# A nanobody against an Acidobacteriota ATP-binding protein

A loop phenylalanine, the second of an adjacent pair, is the landmark of this site on an ATP-binding protein from an Acidobacteriota bacterium. Around it lie helices that mix leucines with histidines, arginines and glutamates. All structures and binding outcomes here are computed predictions, and none comes from an assay.

Target sequence: MDEHSRGASERTEMATVHLICGLPGAGKTTYATGLQADLNSVLFSLDRWLVTLHGRYSLATVGHEEHTRRVLACRALMWDVAAEFLRRSVDVILDDGFFFRRDRMRHVDFASTAGASARIHFVNTPIRVIRSRLRERNASLPPHNFEIDPETLTGFLGLFETPTEDEGAEMVVTCDPTQLADGRPTGSRKHDGV

Starting nanobody: DVQLVESGGGLVQPGGSLRLSCAASGRTLSDYIMGWFRQAPGKEREFVVAISSGGSTADAVSLEGRFTISRDNAKNTVYLQINSLRPEDTAVYYCASYREVNPLYPHKSSAYDYWGQGTLVTVSS

The two are predicted to dock like this:
């Protein structure tokens, strides 16, 4: 049944797609989980979908071309489902990294087509902290995965496309993924995608 | 299904400059990381420089910025500008690419799916 009690005096806010952007080791998933706790939203995690659909695998065993095919198919399905939530005024959070400007801008366009807005969350953890986290992770890395050694991280830093205000989306920046409420008004909760 | 053809190699004098080209066919280069590698006689293939579809670059620190990558989307072509050439730059230079999907390992040859045949650069001593 329709909610007729909302009358003309109340307005339905557009839903928002939240694009989680940052380097490997920045804490994007921690941030995304905390953001979801503060919002009436659905969280989509690319890594979780990949493992669910294909099992755990390594780039060394399947190669980059097959890995790419899996990622692109998974992203397409994730967006199909996410768009249904957006059209129903439910926020979605995409935990995908959004490393490249072109991907972020594509999703700004996708959001507009679904009648929603987009917000970029740049998890800008200091590089010193990222290096420490990756060093610890590499010590326990399964044999089938690429490790992220210092030279690899330097390559990521060179190719990472820092989000900018001209991408068509509001941008939120944090330097500590555990401080989700930082930079948000305490009164912005369930009624406008915050 | 991506084919890469390098050109522009040859014999050059020390201190000179050279511009290598890498023409792609089969697909446009949008959404691809493009990279240059080189292999000197008796040495392992080494990373030189890479460029993202958005123009961001990563280069090997040991090469001191003498190598500049660029791209021309209209020509579906990637370039390597080599300045201040030295005899130790003598090598076969390879163009390579892979789809711009994480994880990114621009310096690791195993990340690249498509490779050209190479073009020889010889710097006279």
């Amino acid at each position: 049944m329709d909610e007729h009690s909302r009358g003309a005096s109340e307005r339905t806010e557009m839903a928002t797609v939240h694009l989680i952007c940052g380097l490997p080791g920045a804490g994007k998933t921690t941030y995304a989980t905390g953001l979801q706790a503060d919002l009436n939203s659905v969280l989509f995690s690319l890594d979780r979908w990949l493992v669910t659909l294909h099992g755990r695998y390594s780039l060394a065993t399947v190669g980059h071309e097959e890995h790419t095919r899996r990622v692109l198919a998974c992203r397409a399905l994730m967006w199909d489902v996410a768009a249904e939530f957006l059209r129903r005024s439910v926020d979605v959070i995409l935990d995908d990294g959004f490393f490249f400007r072109r991907d972020r801008m594509r999703h700004v366009d996708f959001a507009s087509t679904a009648g929603a807005s987009a917000r970029i969350h740049f998890v800008n953890t200091p590089i010193r902290v990222i290096r420490s986290r990756l060093r610890e992770r590499n010590a326990s890395l399964p044999p089938h995965n690429f490790e992220i050694d210092p030279e690899t991280l330097t390559g990521f830093l060179g190719l990472f496309e820092t989000p900018t205000e001209d991408e068509g989306a509001e941008m939120v920046v944090t330097c500590d993924p555990t401080q989700l409420a930082d930079g948000r008004p305490t009164g912005s909760r369930k009624h406008d995608g915050v | 299904d991506v084919q890469l053809v390098e050109s522009g190699g040859g014999l050059v004098q020390p201190g000179g400059s050279l511009r290598l080209s890498c023409a792609a066919s089969g697909r446009t280069l949008s959404d691809y990381i493009m990279g240059w590698f080189r292999q000197a006689p008796g040495k392992e293939r080494e990373f030189v420089v890479a460029i993202s579809s958005g123009g961001s670059t990563a280069d090997a620190v040991s090469l001191e910025g003498r190598f500049t990558i660029s791209r021309d989307n209209a020509k579906n072509t990637v370039y390597l500008q080599i300045n201040s050439l030295r005899p130790e730059d003598t090598a076969v230079y390879y163009c390579a690419s892979y789809r711009e999907v994480n994880p990114l390992y621009p310096h690791k040859s195993s990340a690249y799916d498509y490779w050209g045949q190479g073009t020889l650069v010889t710097v006279s001593s």

Numbering runs sequentially along each chain, without an antibody scheme. The nanobody's CDR1 and CDR2 meet that phenylalanine, target Phe100, and nearby Arg102, Arg106, Leu159 and Glu161. CDR3 reaches across to the target helices bearing His67 and Phe156. Each mutant is made from, and judged against, the current lead, initially the starting nanobody.

## Around target Phe100 and Glu161

The I33Q mutant, in CDR1, is predicted to bind far worse. Binder Ile33 rests against target Phe100, whereas with glutamine the complex cannot be modelled reliably. A polar amide is presumably a poor partner for this hydrophobic surface.

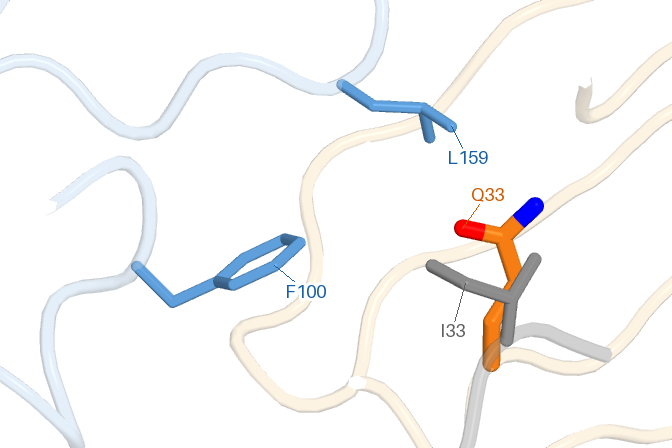
I33Q beside target Phe100 and Leu159, with the old side chain gray, the new one orange and target residues blue. Dashes in these pictures mark polar contacts in a single prediction; the discussion ignores those that don't recur across predictions.

For I51V in CDR2, the predicted verdict is an equivalent binder. Either side chain only grazes target Leu159, so the missing carbon probably contributes little. The lead keeps Ile51.

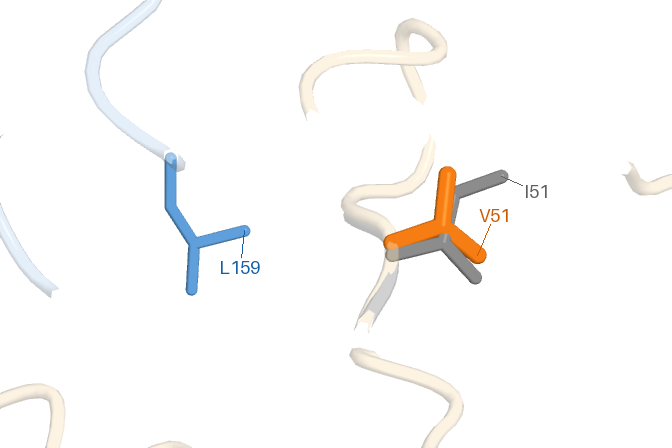
I51V with target Leu159.

Together, the CDR3 replacements R99K and E100L are predicted to be detrimental to binding. Lysine keeps the arginine's contact with target Thr68 and adds Leu72, while leucine lies against target Phe100 as the glutamate does. Further along, however, binder Pro103 leaves target His67 and binder Leu104 leaves target Leu159. Those losses may explain the result, but neither replacement can be singled out, and both are dropped.

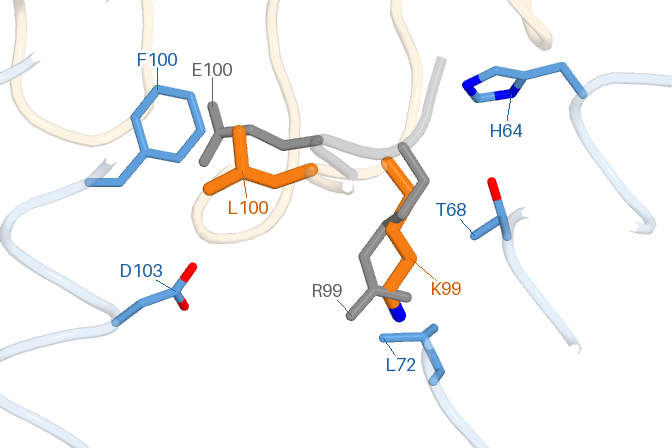
R99K and E100L among target His64, Thr68, Leu72, Phe100 and Asp103.

Against the current lead, G55Q in CDR2 computes as about the same. Glycine and glutamine alike only brush target Glu161, so the added side chain finds no real partner and is not kept.

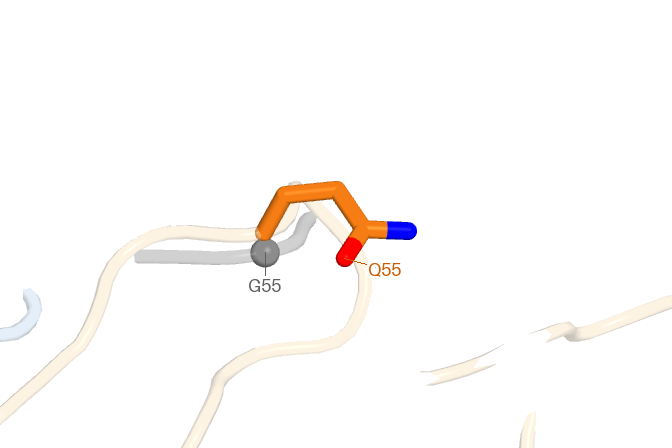
G55Q, with no target residue close enough to draw.

The S52R mutant, also in CDR2, is expected to bind far worse. Binder Ser52 sits against target Phe100 and hydrogen-bonds to Glu161. Arginine might seem a natural match for that glutamate, but no trustworthy binding arrangement emerges. The likely difficulty is fitting so long a side chain into a serine's space.

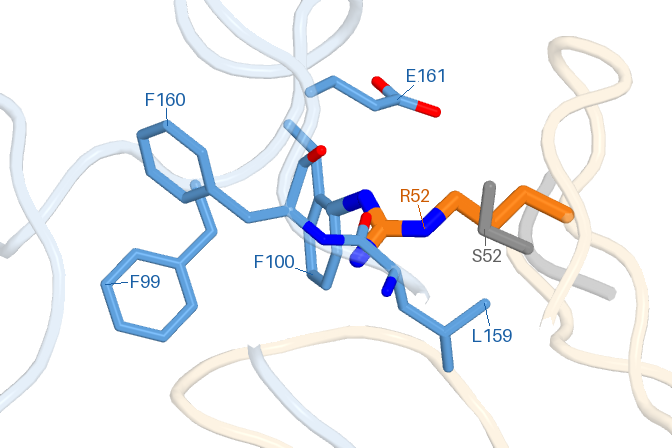
S52R with target Phe99, Phe100, Leu159, Phe160 and Glu161.

## CDR3 and the hydrophobic patch

The computed verdict on Y105I is a comparable binder. Isoleucine touches target Leu59 and Thr152 just as tyrosine does, suggesting that neither the ring nor its hydroxyl is needed. The lead is unchanged.

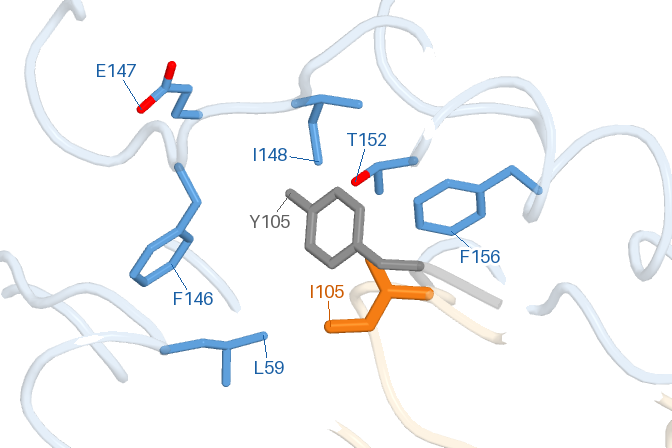
Y105I near target Leu59, Ile148, Thr152 and Phe156.

For predicted binding, L104M with D113E is neutral. Binder Leu104 nestles among target Phe99, Phe100, Phe156 and Leu159, and methionine, also hydrophobic, retains all but Phe99. Binder Asp113 hydrogen-bonds to target His64 and touches Glu65, while the longer glutamate only skims that helix. The lost contacts seem dispensable, at least in this combination, and neither replacement is carried forward.

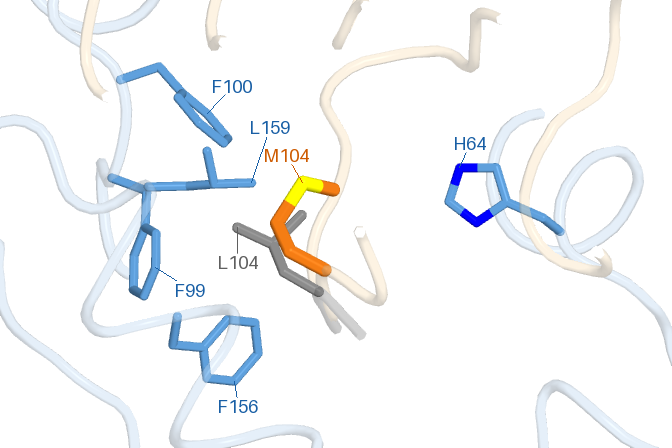
L104M amid target His64, Phe99, Phe100, Phe156 and Leu159.

Compared with the current lead, P106L is predicted to be worse. Leucine preserves the proline's contacts with target Gly155 and Leu159, but the loop's other contacts shift. Binder Val101 gains target Leu72 and a backbone hydrogen bond to Arg75, and binder Pro103 takes over target Phe99 from binder Leu104. Meanwhile target His67 loses both its contact with Pro103 and its hydrogen bond to the backbone of binder Asn102, which may outweigh the gains.

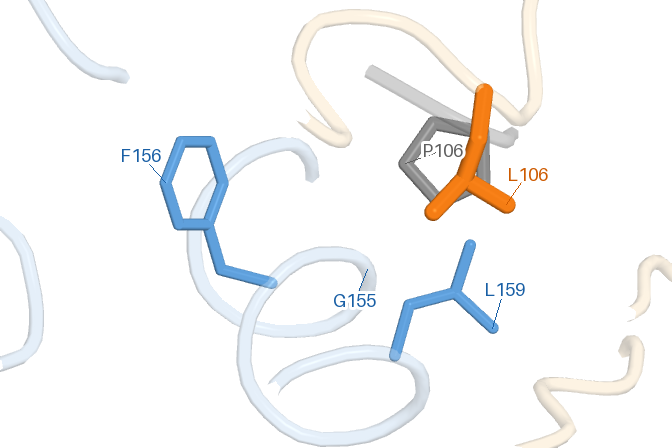
P106L against target Gly155, Phe156 and Leu159.

## Polar partners at target Arg102, Arg106 and His67

The D31R mutant, in CDR1, is modelled to bind worse. Binder Asp31 forms salt bridges with target Arg102 and Arg106, and arginine puts a positive charge beside both. It still touches Arg102, which also picks up a hydrogen bond with binder Ser53 and a salt bridge with binder Glu100, but these apparently cannot offset the charge reversal.

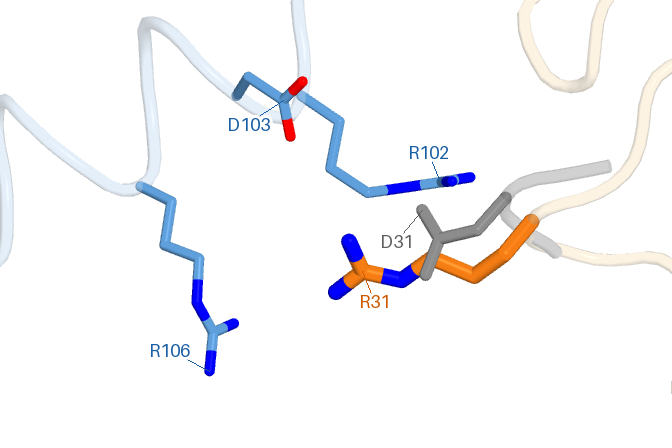
D31R facing target Arg102, Asp103 and Arg106.

For N102D in CDR3, the predicted verdict is an improved binder, and it becomes the current lead. Binder Asn102 hydrogen-bonds to target His67 through its backbone. Aspartate, a good hydrogen-bond acceptor, also bonds to His67 and additionally lies against target Phe99. Binder Val101 gains target Leu72 and a backbone hydrogen bond to Arg75. Binder Pro103 trades target His67 for Phe99, and binder Leu104 releases target Phe99 and Phe100. Much of this resembles the P106L shift, but here a bond to His67 survives, plausibly making the difference.

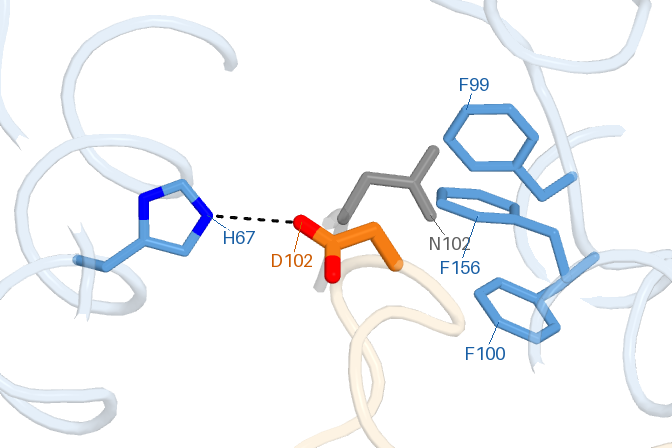
N102D with target His67, Phe99, Phe100 and Phe156.

## Along the helix bearing target Leu159

The pair A58V and Y105G is predicted to be beneficial for binding, and both join the current lead. In CDR2, Ala58 by now touches target Gly158 and Leu159, and the larger valine also reaches Thr154. In CDR3, glycine gives up the tyrosine's contacts with target Leu59 and Thr152 and makes no lasting ones of its own. Valine may fill space better, or glycine may let the loop settle, but their effects cannot be separated.

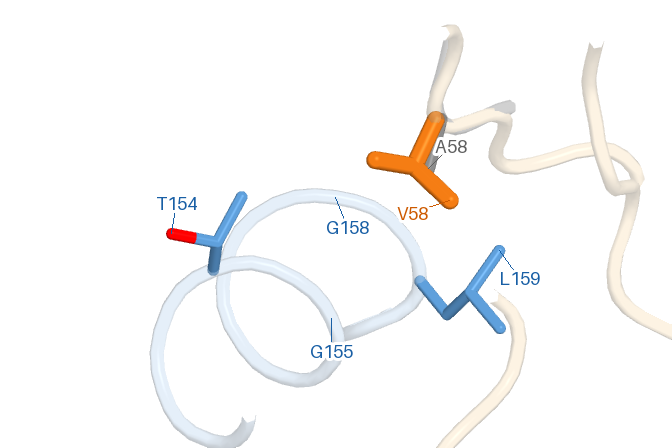
A58V alongside target Thr154, Gly155, Gly158 and Leu159.

## Beside target Arg102 and Leu72

Set against this lead, S53D with R99L computes as far worse. In CDR2, Ser53 lies just within reach of target Arg102 and Glu161, and aspartate makes a salt bridge to Arg102. In CDR3, leucine keeps the arginine's contact with target Thr68 but loses Leu72. Although CDR3 finds other contacts, binder Ser30 loses its backbone hydrogen bond to target Arg102, binder Ser52 leaves target Phe100, and binder Asp102 leaves target Phe99. Whichever replacement is responsible, the new salt bridge does not rescue the pair.

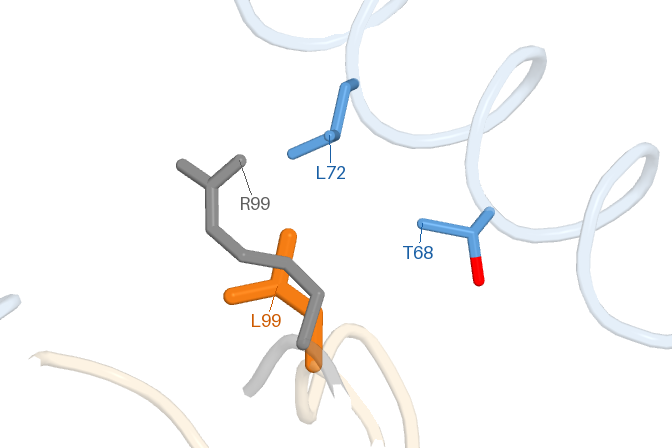
R99L beside target Thr68 and Leu72.

The S53W mutant is predicted to bind far worse than the current lead. Tryptophan leans on target Arg102, which serine scarcely reaches, and binder His107 and Lys108 gain polar contacts around target Glu151. Yet the backbone bond from binder Ser30 to target Arg102 disappears again. Both position 53 mutants share this loss, suggesting that larger side chains disturb how CDR1 holds the arginine.

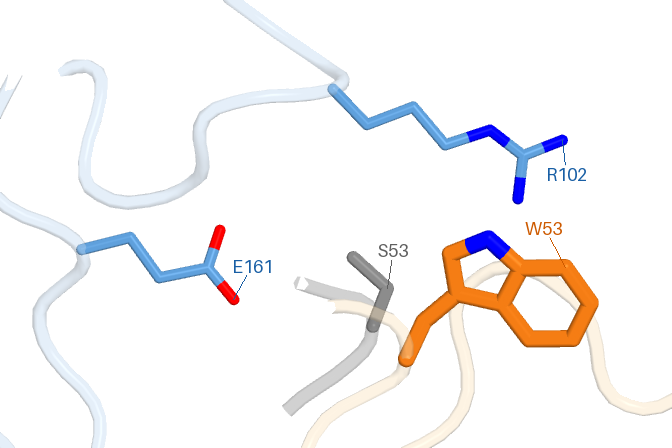
S53W near target Arg102 and Glu161.

## The aromatic cluster and its margins

For binding, P103E in CDR3 is expected to be detrimental. In the current lead, Pro103 sits among target Phe99, Phe100, Phe156 and Leu159. Glutamate retains only Phe99 and reaches target Pro24. A carboxylate probably suits this greasy patch poorly, and new contacts from binder Leu104 to target Leu59 and binder Asp113 to target His64 do not compensate.

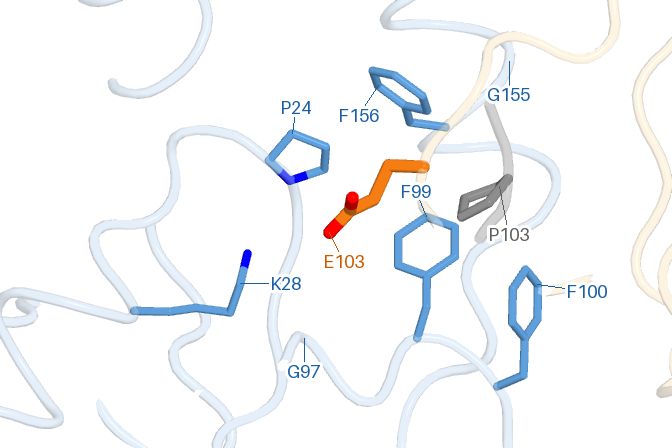
P103E with target residues including Pro24, Phe99, Phe100 and Phe156.

Relative to the current lead, S30H in CDR1 is modelled as about equal. Both residues hydrogen-bond to target Arg102 through backbone and side chain. Histidine also rests against that arginine, while binder Asp102 gains target Phe156 and binder Leu104 gains target Thr152. These extra contacts bring no evident benefit, and Ser30 stays.

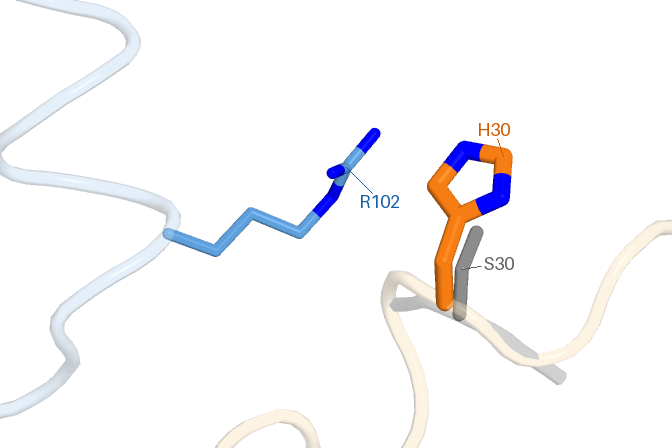
S30H next to target Arg102.

The P106V mutant, in CDR3, is predicted to bind better and becomes the lead. Valine keeps the proline's contact with target Leu159 but loses Gly155. Binder Leu104 gains a backbone hydrogen bond to target His64, and binder His107 reaches target Thr154. Since leucine fares worse here, simply removing proline is an unlikely explanation. The more compact valine may fit better, though the lead has also changed since the leucine mutant.

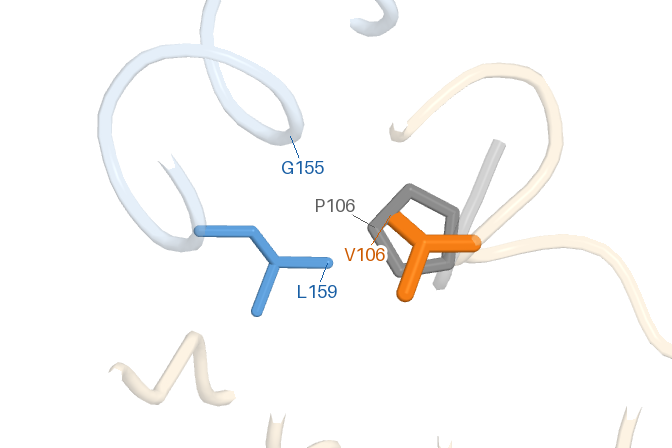
P106V against target Gly155 and Leu159.

## The whole interface

The best design carries A58V, N102D, Y105G and P106V. Its interface is modelled with confidence, and it is predicted to bind far better than the starting nanobody.

Final sequence: DVQLVESGGGLVQPGGSLRLSCAASGRTLSDYIMGWFRQAPGKEREFVVAISSGGSTVDAVSLEGRFTISRDNAKNTVYLQINSLRPEDTAVYYCASYREVDPLGVHKSSAYDYWGQGTLVTVSS

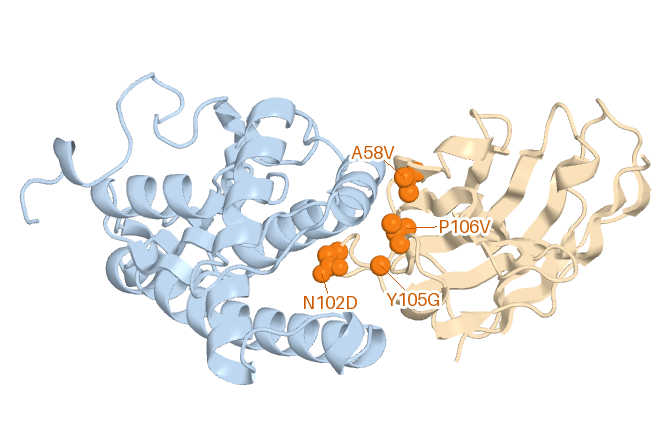
The final complex, with the target pale blue, the binder pale orange and side chains that differ from the start as orange spheres.

The predictions favor compact hydrophobic side chains over target Phe99, Phe100, Phe156 and Leu159. Binder Pro103 lies at the centre, supported by Ile33, Val58, Leu104 and Val106. On the neighbouring target helix, they favor binder Asp102 bonded to His67, with binder Val101 against Thr68, Val71 and Leu72. Binder position 105 needs no aromatic ring, and glycine serves there in combination with Val58.

At the polar edge, they favor an acidic binder residue 31 facing target Arg102 and Arg106, serine or histidine at 30 to hydrogen-bond to Arg102, and small serines at binder 52 and 53, the former bonded to target Glu161. They argue against glutamine at binder 33, positive charge at 31, bulk at 52 or 53, glutamate at 103 and, at least in the starting loop, leucine at 106. Throughout, a new contact appears worthwhile only when weighed against what the rest of the interface gives up.